Scientist: The target is xylan 1,4-beta-xylosidase from Bacillota, possibly just one domain: MFKITKWCAAITDSGKDETIAKKPKGLDYKFRLLDDDGIIYAYGYSDDNDSEEAFAPLDRYQPDYGCTEIQYKNPETGKYETL

The starting minibinder is: NEEEERIENAVMLFEYDVEELIDNGMGPLLRSPEGYEYREKLLDEMILLAKKYKMSKKAVNIAFDEAEKYLKSQGLLDEEFKEQIEEARKKASQ

Backbone model:
């Protein structure tokens, strides 16, 4: 399960799902969606960062925006790591 | 509690905006030969973001620690930039 918490300026408002400007309860893993040029399109939280289900945000929005990469934030280093 | 949640949310929004500003905009400029000039612009934007989200001193300290960590992860941090970040942290806490 995942929630989008920010749509970045690279995406127009048309067709966007609703966002929550609060950290979702029970979703501990920060992620972001990027295209092949490294442009960030969205941020969110997921409850899964290391199984097949960790790809769910990318699978959901790739058709909409052409995102090709999902990264999960390592909370100790601040580094985003490609799934 | 409500105060911890407010801090957490403000830090989240600040982090998103800083990362977007770097990765979708200023990153190439910061890496250029003129990158020193863009450090102050980035820090000014961070101060404005702290004001925009009405961040407490605690929230500012957490957010600036995370921003410094992010800059390090991007290869953008050196000792002089750390000192500049400390000055901006103080201004953002006023």
């Amino acid at each position: 399960m995942f929630k989008i918490t920010k749509w970045c300026a690279a995406i127009t408002d048309s067709g966007k799902d609703e966002t929550i400007a609060k950290k979702p309860k029970g979703l501990d893993y920060k992620f972001r969606l990027l295209d092949d040029d490294g442009i960030i399109y969205a941020y969110g939280y997921s409850d899964d960062n290391d199984s097949e289900e960790a790809f769910a945000p990318l699978d959901r929005y790739q058709p909409d925006y052409g995102c090709t990469e999902i990264q999960y934030k390592n909370p100790e280093t601040g580094k985003y790591e490609t799934l | 509690n409500e105060e911890e949640e407010r801090i957490e949310n403000a830090v989240m929004l600040f982090e998103y905006d800083v990362e977007e500003l770097i990765d979708n905009g200023m990153g190439p400029l910061l890496r250029s030969p003129e990158g020193y000039e863009y450090r102050e612009k980035l820090l000014d934007e961070m101060i404005l973001l702290a004001k925009k989200y009405k961040m407490s001193k605690k929230a500012v300290n957490i957010a600036f620690d995370e921003a410094e960590k992010y800059l390090k992860s991007q290869g953008l941090l050196d000792e002089e930039f750390k000192e500049q970040i400390e000055e901006a942290r103080k201004k953002a806490s006023q």

Colleague: All structures and outcomes here are computed predictions, not measurements.

Scientist: Does binding get better or worse with the binder substitutions p.Glu20Lys, p.Met26Lys and p.Glu68Lys?

Colleague: Far worse, by prediction. Binder Glu20, in helix 1, forms a salt bridge with target Lys6 and a hydrogen bond to the target's Ala9 backbone, while binder Met26 and Glu68 make no lasting contact. The candidate cannot be placed reliably on the target, and no single substitution can be blamed.

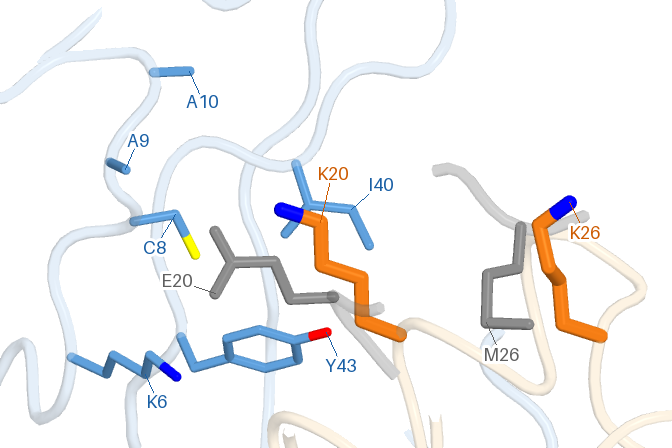
Binder p.Glu20Lys and p.Met26Lys, with old side chains gray, new ones orange, and target residues including Lys6, Cys8 and Ala9 blue. These views use one predicted model apiece and draw its polar contacts as dashes; only those that persist from model to model count as bonds in the text.

Scientist: Is binding preserved, improved or reduced following p.Glu5Ile?

Colleague: Predicted binding is reduced against the reference, meaning the best design so far, here the start. Neither side chain at this early helix 1 position steadily touches the target. Yet salt bridges from binder Glu15 to target Lys73 and binder Glu19 to target Arg32 disappear, suggesting an indirect effect.

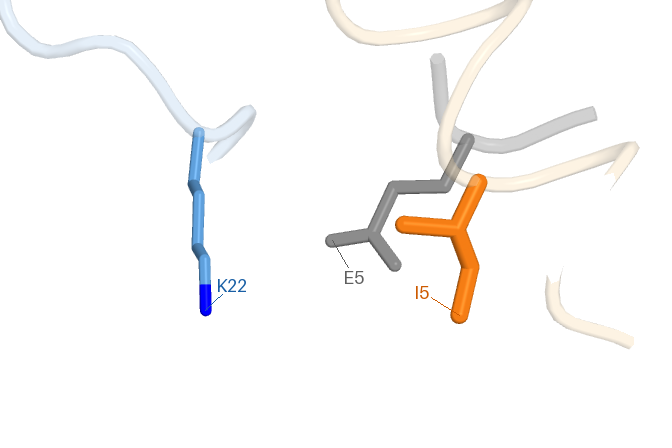
Binder p.Glu5Ile with target Lys22.

Scientist: Do p.Glu8Tyr, p.Tyr16Leu and p.Tyr70Glu leave binding unchanged?

Colleague: No, modelled binding goes down. Binder position 8 loses contact with target Lys23. Binder Leu16 keeps the tyrosine's packing but has no hydroxyl for the hydrogen bond to target Thr5. In helix 3, position 70 trades target Arg32 and Tyr80 for a salt bridge with target Lys73. Binder Glu15 and Glu19 also lose salt bridges, so there are several possible causes.

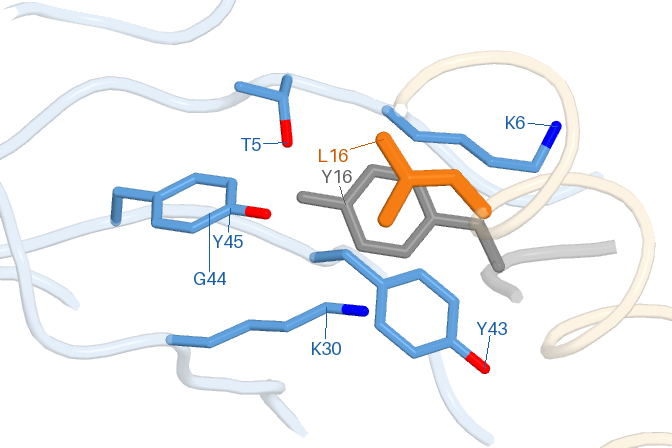
Binder p.Tyr16Leu with target Thr5, Lys6 and Tyr43.

Scientist: Is the candidate with p.Tyr16Arg, p.Glu20Asp and p.Asn24Gln a gain, a loss or neutral?

Colleague: A large predicted loss. Binder Arg16 brings a positive charge close to target Lys6, which may repel it. Binder Asp20 still pairs with that lysine, but Gln24 loses the asparagine's hydrogen bond to the target's Ile40 backbone, and the whole binder shifts.

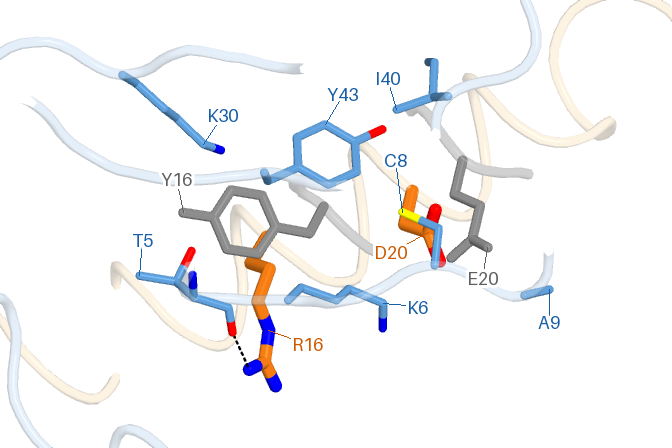
Binder p.Tyr16Arg and p.Glu20Asp with target Thr5, Lys6 and Tyr43.

Scientist: Should I expect p.Asn9Trp to boost binding?

Colleague: No, expect a steep decline. Binder Asn9, in helix 1, rests against target Lys22 and hydrogen-bonds to the backbone of target Lys23. With tryptophan, no convincing complex emerges. The large ring probably cannot reproduce the small amide's close polar fit.

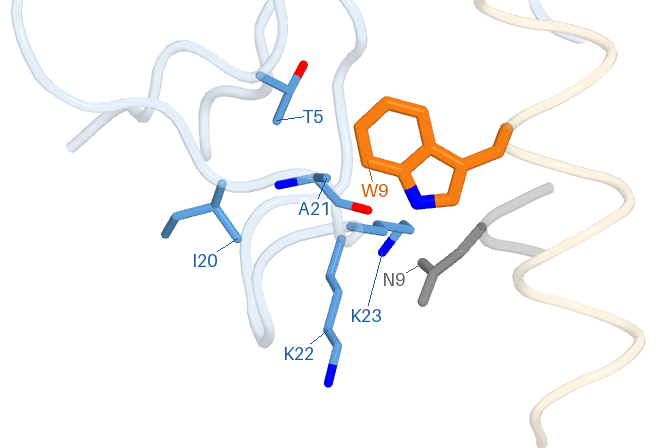
Binder p.Asn9Trp, overlaid on the reference pose, with target Ala21, Lys22 and Lys23.

Scientist: With p.Tyr70Asp, does the binder become less sticky?

Colleague: Yes, much less, as modelled. Binder Tyr70 hydrogen-bonds to target Arg32 and lies against target Tyr80, whereas the short aspartate holds on to nothing. Binder Glu19 also loses its bonds to target Arg32 and Tyr43, so the ring may help seat that part of the interface.

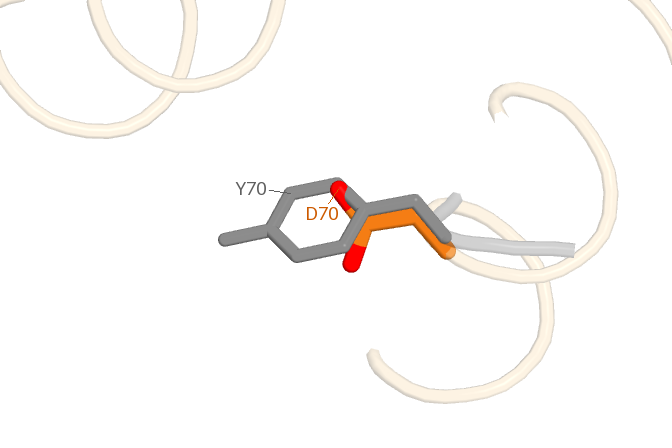
Binder p.Tyr70Asp, with the old binder overlaid on the new pose and no target residue near enough to draw.

Scientist: Is binding better or worse with p.Glu20Lys, p.Glu68Lys and p.Leu76Ile?

Colleague: Better, the prediction says. Binder position 20 gives up target Lys6 and forms a salt bridge with target Asp17, a suitable partner for its reversed charge. Binder Leu13 gains contact with target Ala21, and binder Tyr16 with target Thr19, though some other contacts go. Positions 68, in helix 3, and 76, in a loop, have no stable target partner before or after. The credit belongs to the set, and this candidate becomes the reference.

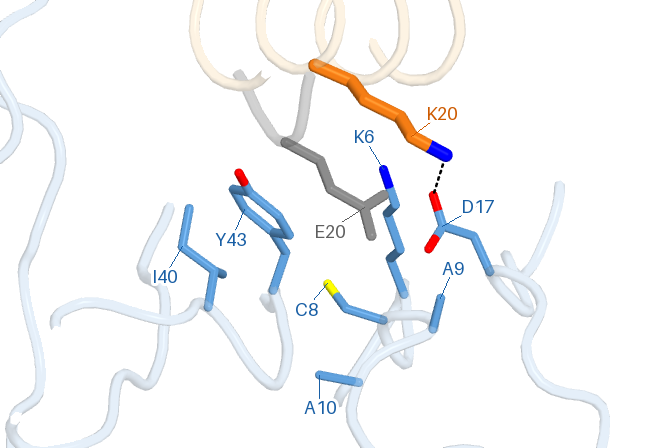
Binder p.Glu20Lys with target Lys6 and Asp17.

Scientist: Does p.Met12Leu preserve, improve or reduce binding?

Colleague: It sharply reduces predicted binding. Binder Met12, in helix 1, nestles among target Thr5, Ala21, Lys22, Lys23 and Tyr45. Leucine is hydrophobic too, but yields no dependable binding position. Its branched shape may not fit where flexible methionine does.

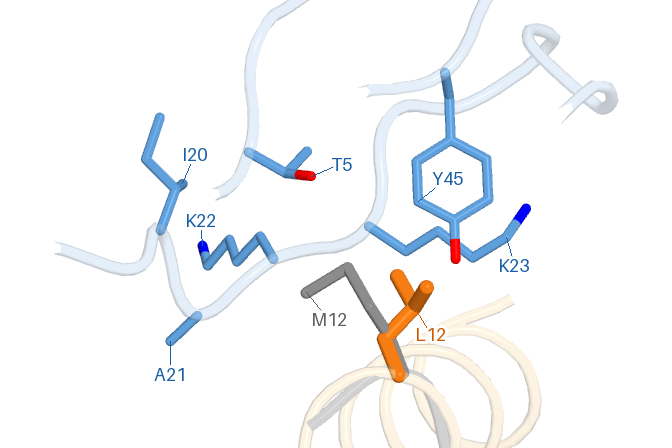
Binder p.Met12Leu, overlaid on the reference pose, with target Thr5, Lys22, Lys23 and Tyr45.

Scientist: Does p.Glu19Gln leave binding unchanged?

Colleague: No, computed binding falls a long way. Binder Glu19, in helix 1, forms salt bridges with target Lys30 and Lys73 and a hydrogen bond with target Tyr80. With glutamine, the binder's placement becomes uncertain. Since the size is nearly the same, the missing negative charge is the likely reason.

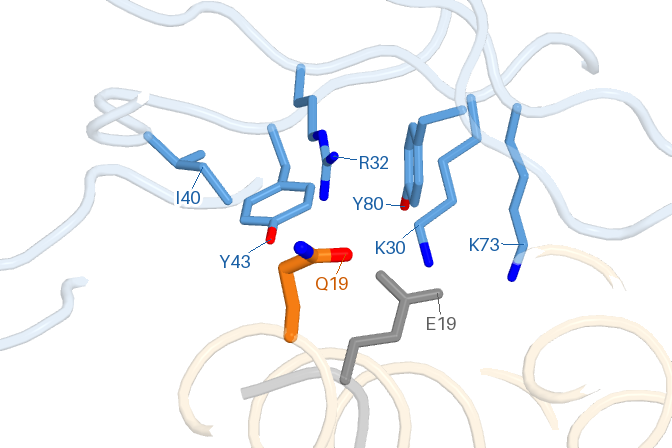
Binder p.Glu19Gln, overlaid on the reference pose, with target Lys30, Lys73 and Tyr80.

Scientist: How would you label p.Tyr16Asp, p.Glu19Arg and p.Tyr70Trp together: gain, loss or neutral?

Colleague: Loss, and predicted to be large. The candidate removes binder Tyr16's ring from target Lys6 and Tyr43, turns position 19 positive where it faced target lysines, and enlarges the ring that met target Tyr80. No reliable complex results, and any of these could contribute.

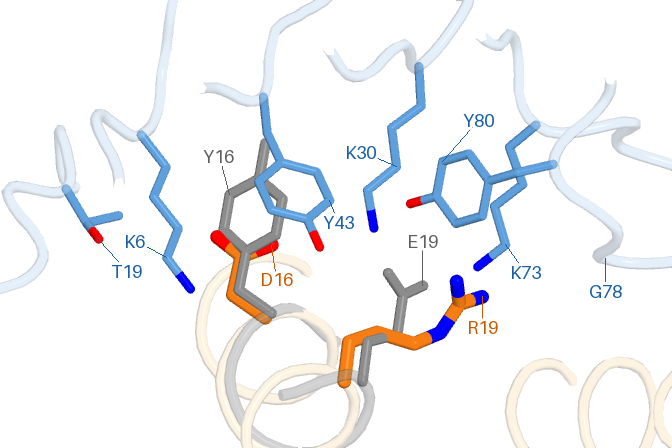
Binder p.Tyr16Asp and p.Glu19Arg, overlaid on the reference pose, with target Lys6, Lys30, Lys73 and Tyr80.

Scientist: Should I expect a boost from p.Glu8Arg, p.Tyr16Gly and p.Lys69Met?

Colleague: No, expect a severe decline. In the reference, binder Glu8 only grazes target Lys23, Tyr16 packs broadly, and Lys69 hydrogen-bonds to the target's Pro75 backbone. Glycine removes the ring and tends to loosen helices, while methionine cannot donate that bond. The candidate has no settled placement, and these effects cannot be separated.

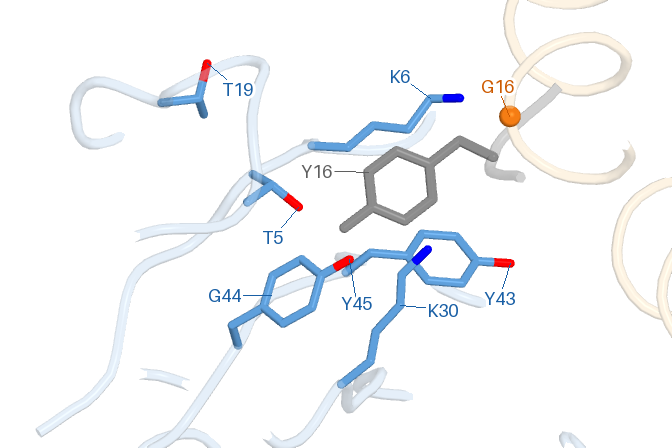
Binder p.Tyr16Gly with target Thr5, Lys6, Thr19, Lys30 and Tyr43.

Scientist: Does p.Met26Lys make the binder less sticky?

Colleague: No, it is predicted to become stickier. Neither residue at this helix 1 position keeps contact with the target. Binder Lys69 newly touches target Glu76, but the contacts don't really explain the gain. The substitution is carried forward into the reference.

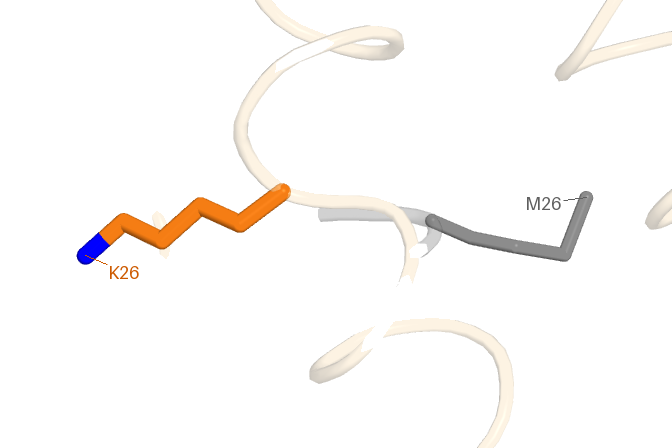
Binder p.Met26Lys, with the old binder overlaid on the new pose and no target residue near enough to draw.

Scientist: Does binding get worse or better with p.Lys20Tyr?

Colleague: Much worse, according to the prediction. Tyrosine lacks the charge for binder Lys20's salt bridge with target Asp17, and no trustworthy arrangement is found. That suggests the pairing matters in this reference, though the ring's bulk could also interfere.

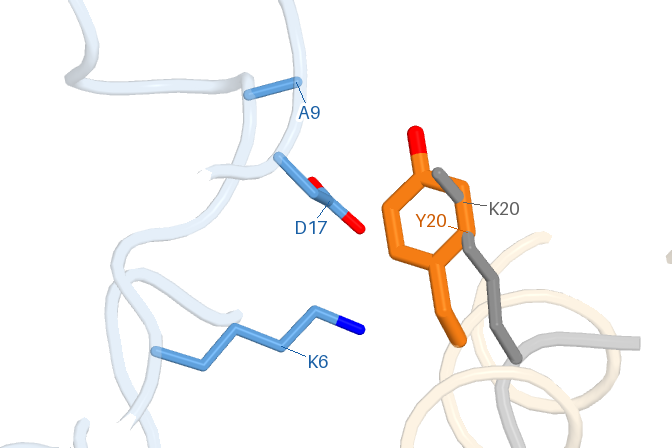
Binder p.Lys20Tyr with target Lys6, Ala9 and Asp17.

Scientist: Is binding preserved, improved or reduced after p.Glu5Asp, p.Asn9Gln and p.Tyr70Gln?

Colleague: Greatly reduced, as computed. Binder position 5 switches its salt bridge from target Lys25 to Lys22. Binder Gln9 loses the asparagine's contacts, and Gln70 merely brushes target Lys73 instead of resting on target Tyr80. Binder Met12 also parts from target Thr5 and Tyr45, so the disturbance spreads beyond the substituted sites.

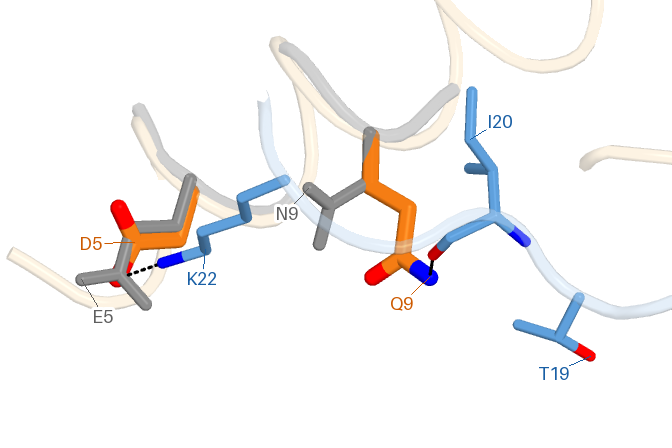
Binder p.Asn9Gln and p.Glu5Asp, with the old binder overlaid on the new pose, beside target Thr19, Ile20 and Lys22.

Scientist: Is binding unchanged by p.Asn9Asp?

Colleague: No, predicted binding drops steeply, and the binder's position is left unresolved. Aspartate matches asparagine's size, but its charged side chain cannot donate a hydrogen bond. The backbone of target Lys23 probably needs a donor at just the right distance, which would also fit the tryptophan and glutamine candidates.

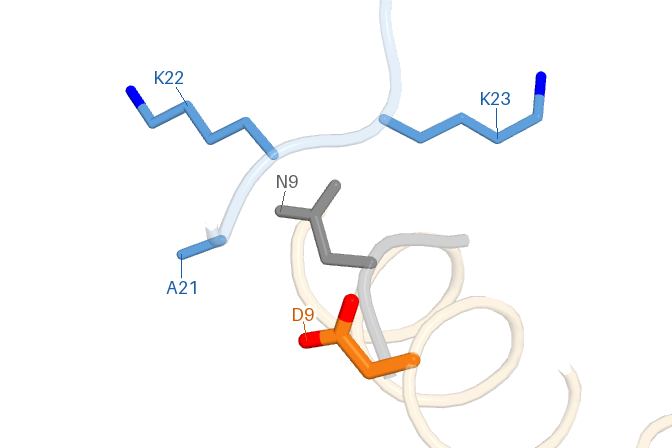
Binder p.Asn9Asp, overlaid on the reference pose, with target Ala21, Lys22 and Lys23.

Scientist: Is p.Asp23Trp a gain, a loss or neutral?

Colleague: A heavy loss in modelled binding. Binder Asp23, in helix 1, only skims target Arg32, Ile40 and Tyr43, yet tryptophan leaves no credible complex. Such light contacts explain little. There may be too little room for the ring, or the charge near the arginine may matter.

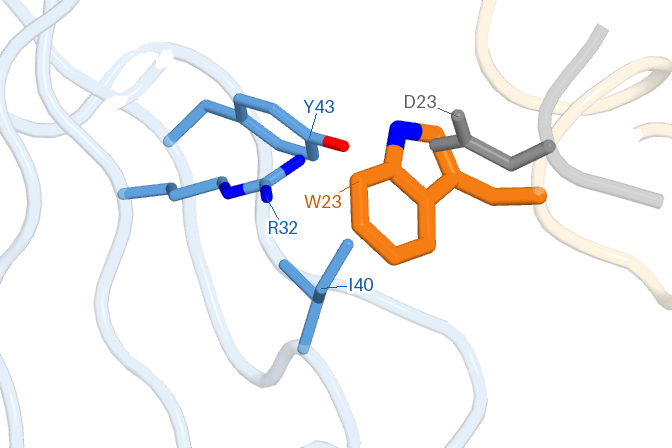
Binder p.Asp23Trp, overlaid on the reference pose, with target Arg32, Ile40 and Tyr43.

Scientist: Should p.Asn9Asp, p.Met12Gln and p.Tyr16Asp boost binding?

Colleague: No, a major decline is expected. Helix 1 gives up its hydrogen-bond donor to target Lys23, its methionine against target Tyr45 and its ring against target Tyr43, and the candidate finds no clear seat. Since p.Asn9Asp alone is very damaging, this says little about the other two.

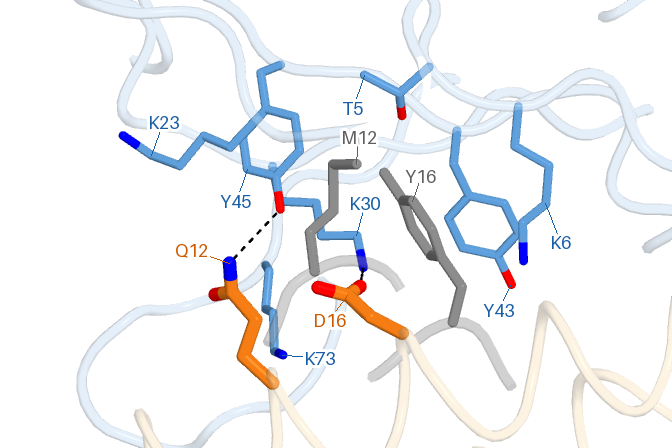
Binder p.Tyr16Asp and p.Met12Gln with target Thr5, Lys6, Tyr43 and Tyr45.

Scientist: With p.Met12Gln alone, is the binder less sticky?

Colleague: Yes, far less in the prediction. Binder Met12 lies against target Thr5, Lys22, Lys23 and Tyr45, and glutamine gives no reliable placement. Glutamine is unbranched but polar, and leucine is hydrophobic but branched, so the site seems to need both methionine's shape and its nonpolar character.

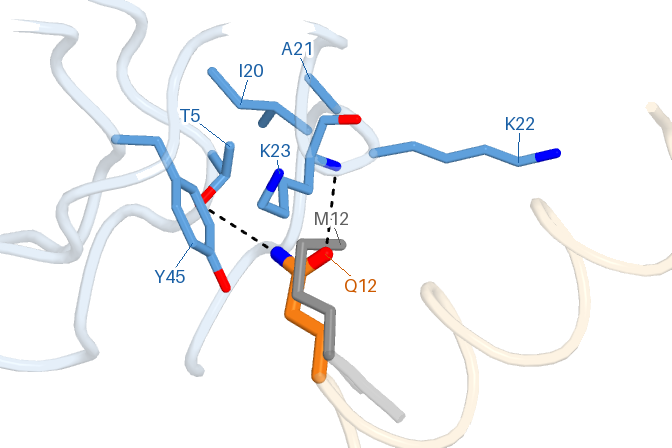
Binder p.Met12Gln with target Thr5, Lys22, Lys23 and Tyr45.

Scientist: Is binding better or worse with p.Lys69Tyr?

Colleague: Far worse, as modelled. From helix 3, binder Lys69 runs along the target loop of Glu76, Thr77 and Gly78 and hydrogen-bonds to the target's Pro75 backbone. With tyrosine, the complex is poorly defined. A rigid ring probably cannot follow the loop as lysine's flexible chain does.

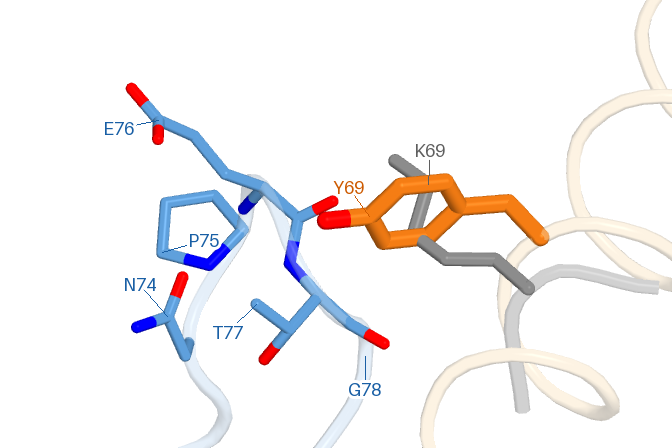
Binder p.Lys69Tyr, overlaid on the reference pose, with target Pro75, Glu76, Thr77 and Gly78.

Scientist: Which design is best overall?

Colleague: The one carrying p.Glu20Lys, p.Met26Lys, p.Glu68Lys and p.Leu76Ile: NEEEERIENAVMLFEYDVEKLIDNGKGPLLRSPEGYEYREKLLDEMILLAKKYKMSKKAVNIAFDEAKKYLKSQGILDEEFKEQIEEARKKASQ

It is predicted to bind far better than the start, with a confidently modelled interface. It differs from the very poor first candidate only by p.Leu76Ile, so that loop substitution matters in this background, for reasons the contacts don't reveal.

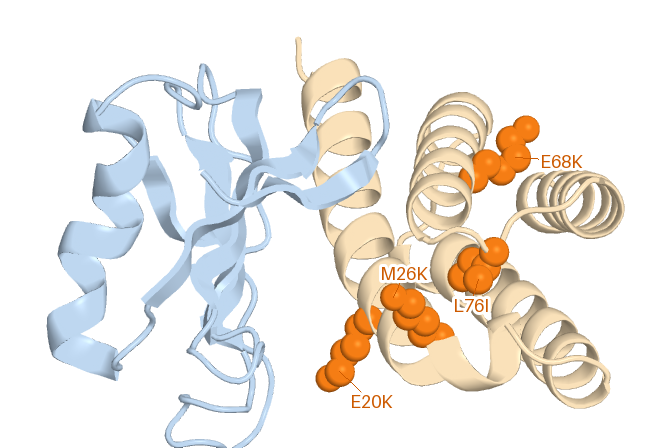
The final complex, with the target pale blue, the binder pale orange and side chains that differ from the start as orange spheres.

Scientist: So what does this target want from a binder?

Colleague: Along binder helix 1, the predictions favor a small amide, Asn9, for the target's Lys23 backbone, and flexible, nonpolar Met12 against target Tyr45. They favor a negative charge at 19 for target Lys30 and Lys73 and, alongside the other retained substitutions, a positive one at 20 for target Asp17. Binder Tyr16 supplies broad packing and a hydrogen bond to target Thr5, though it is never changed alone. Binder Glu5 and Glu15 add salt bridges to target Lys25 and Lys30, respectively. On helix 3, the favored residues are Lys69 along the target's Pro75 loop and aromatic Tyr70 against target Tyr80.

The predictions disfavor bulky rings at binder positions 9, 20, 23 and 69, aspartate at 70, and even conservative substitutions at 9, 12 and 19.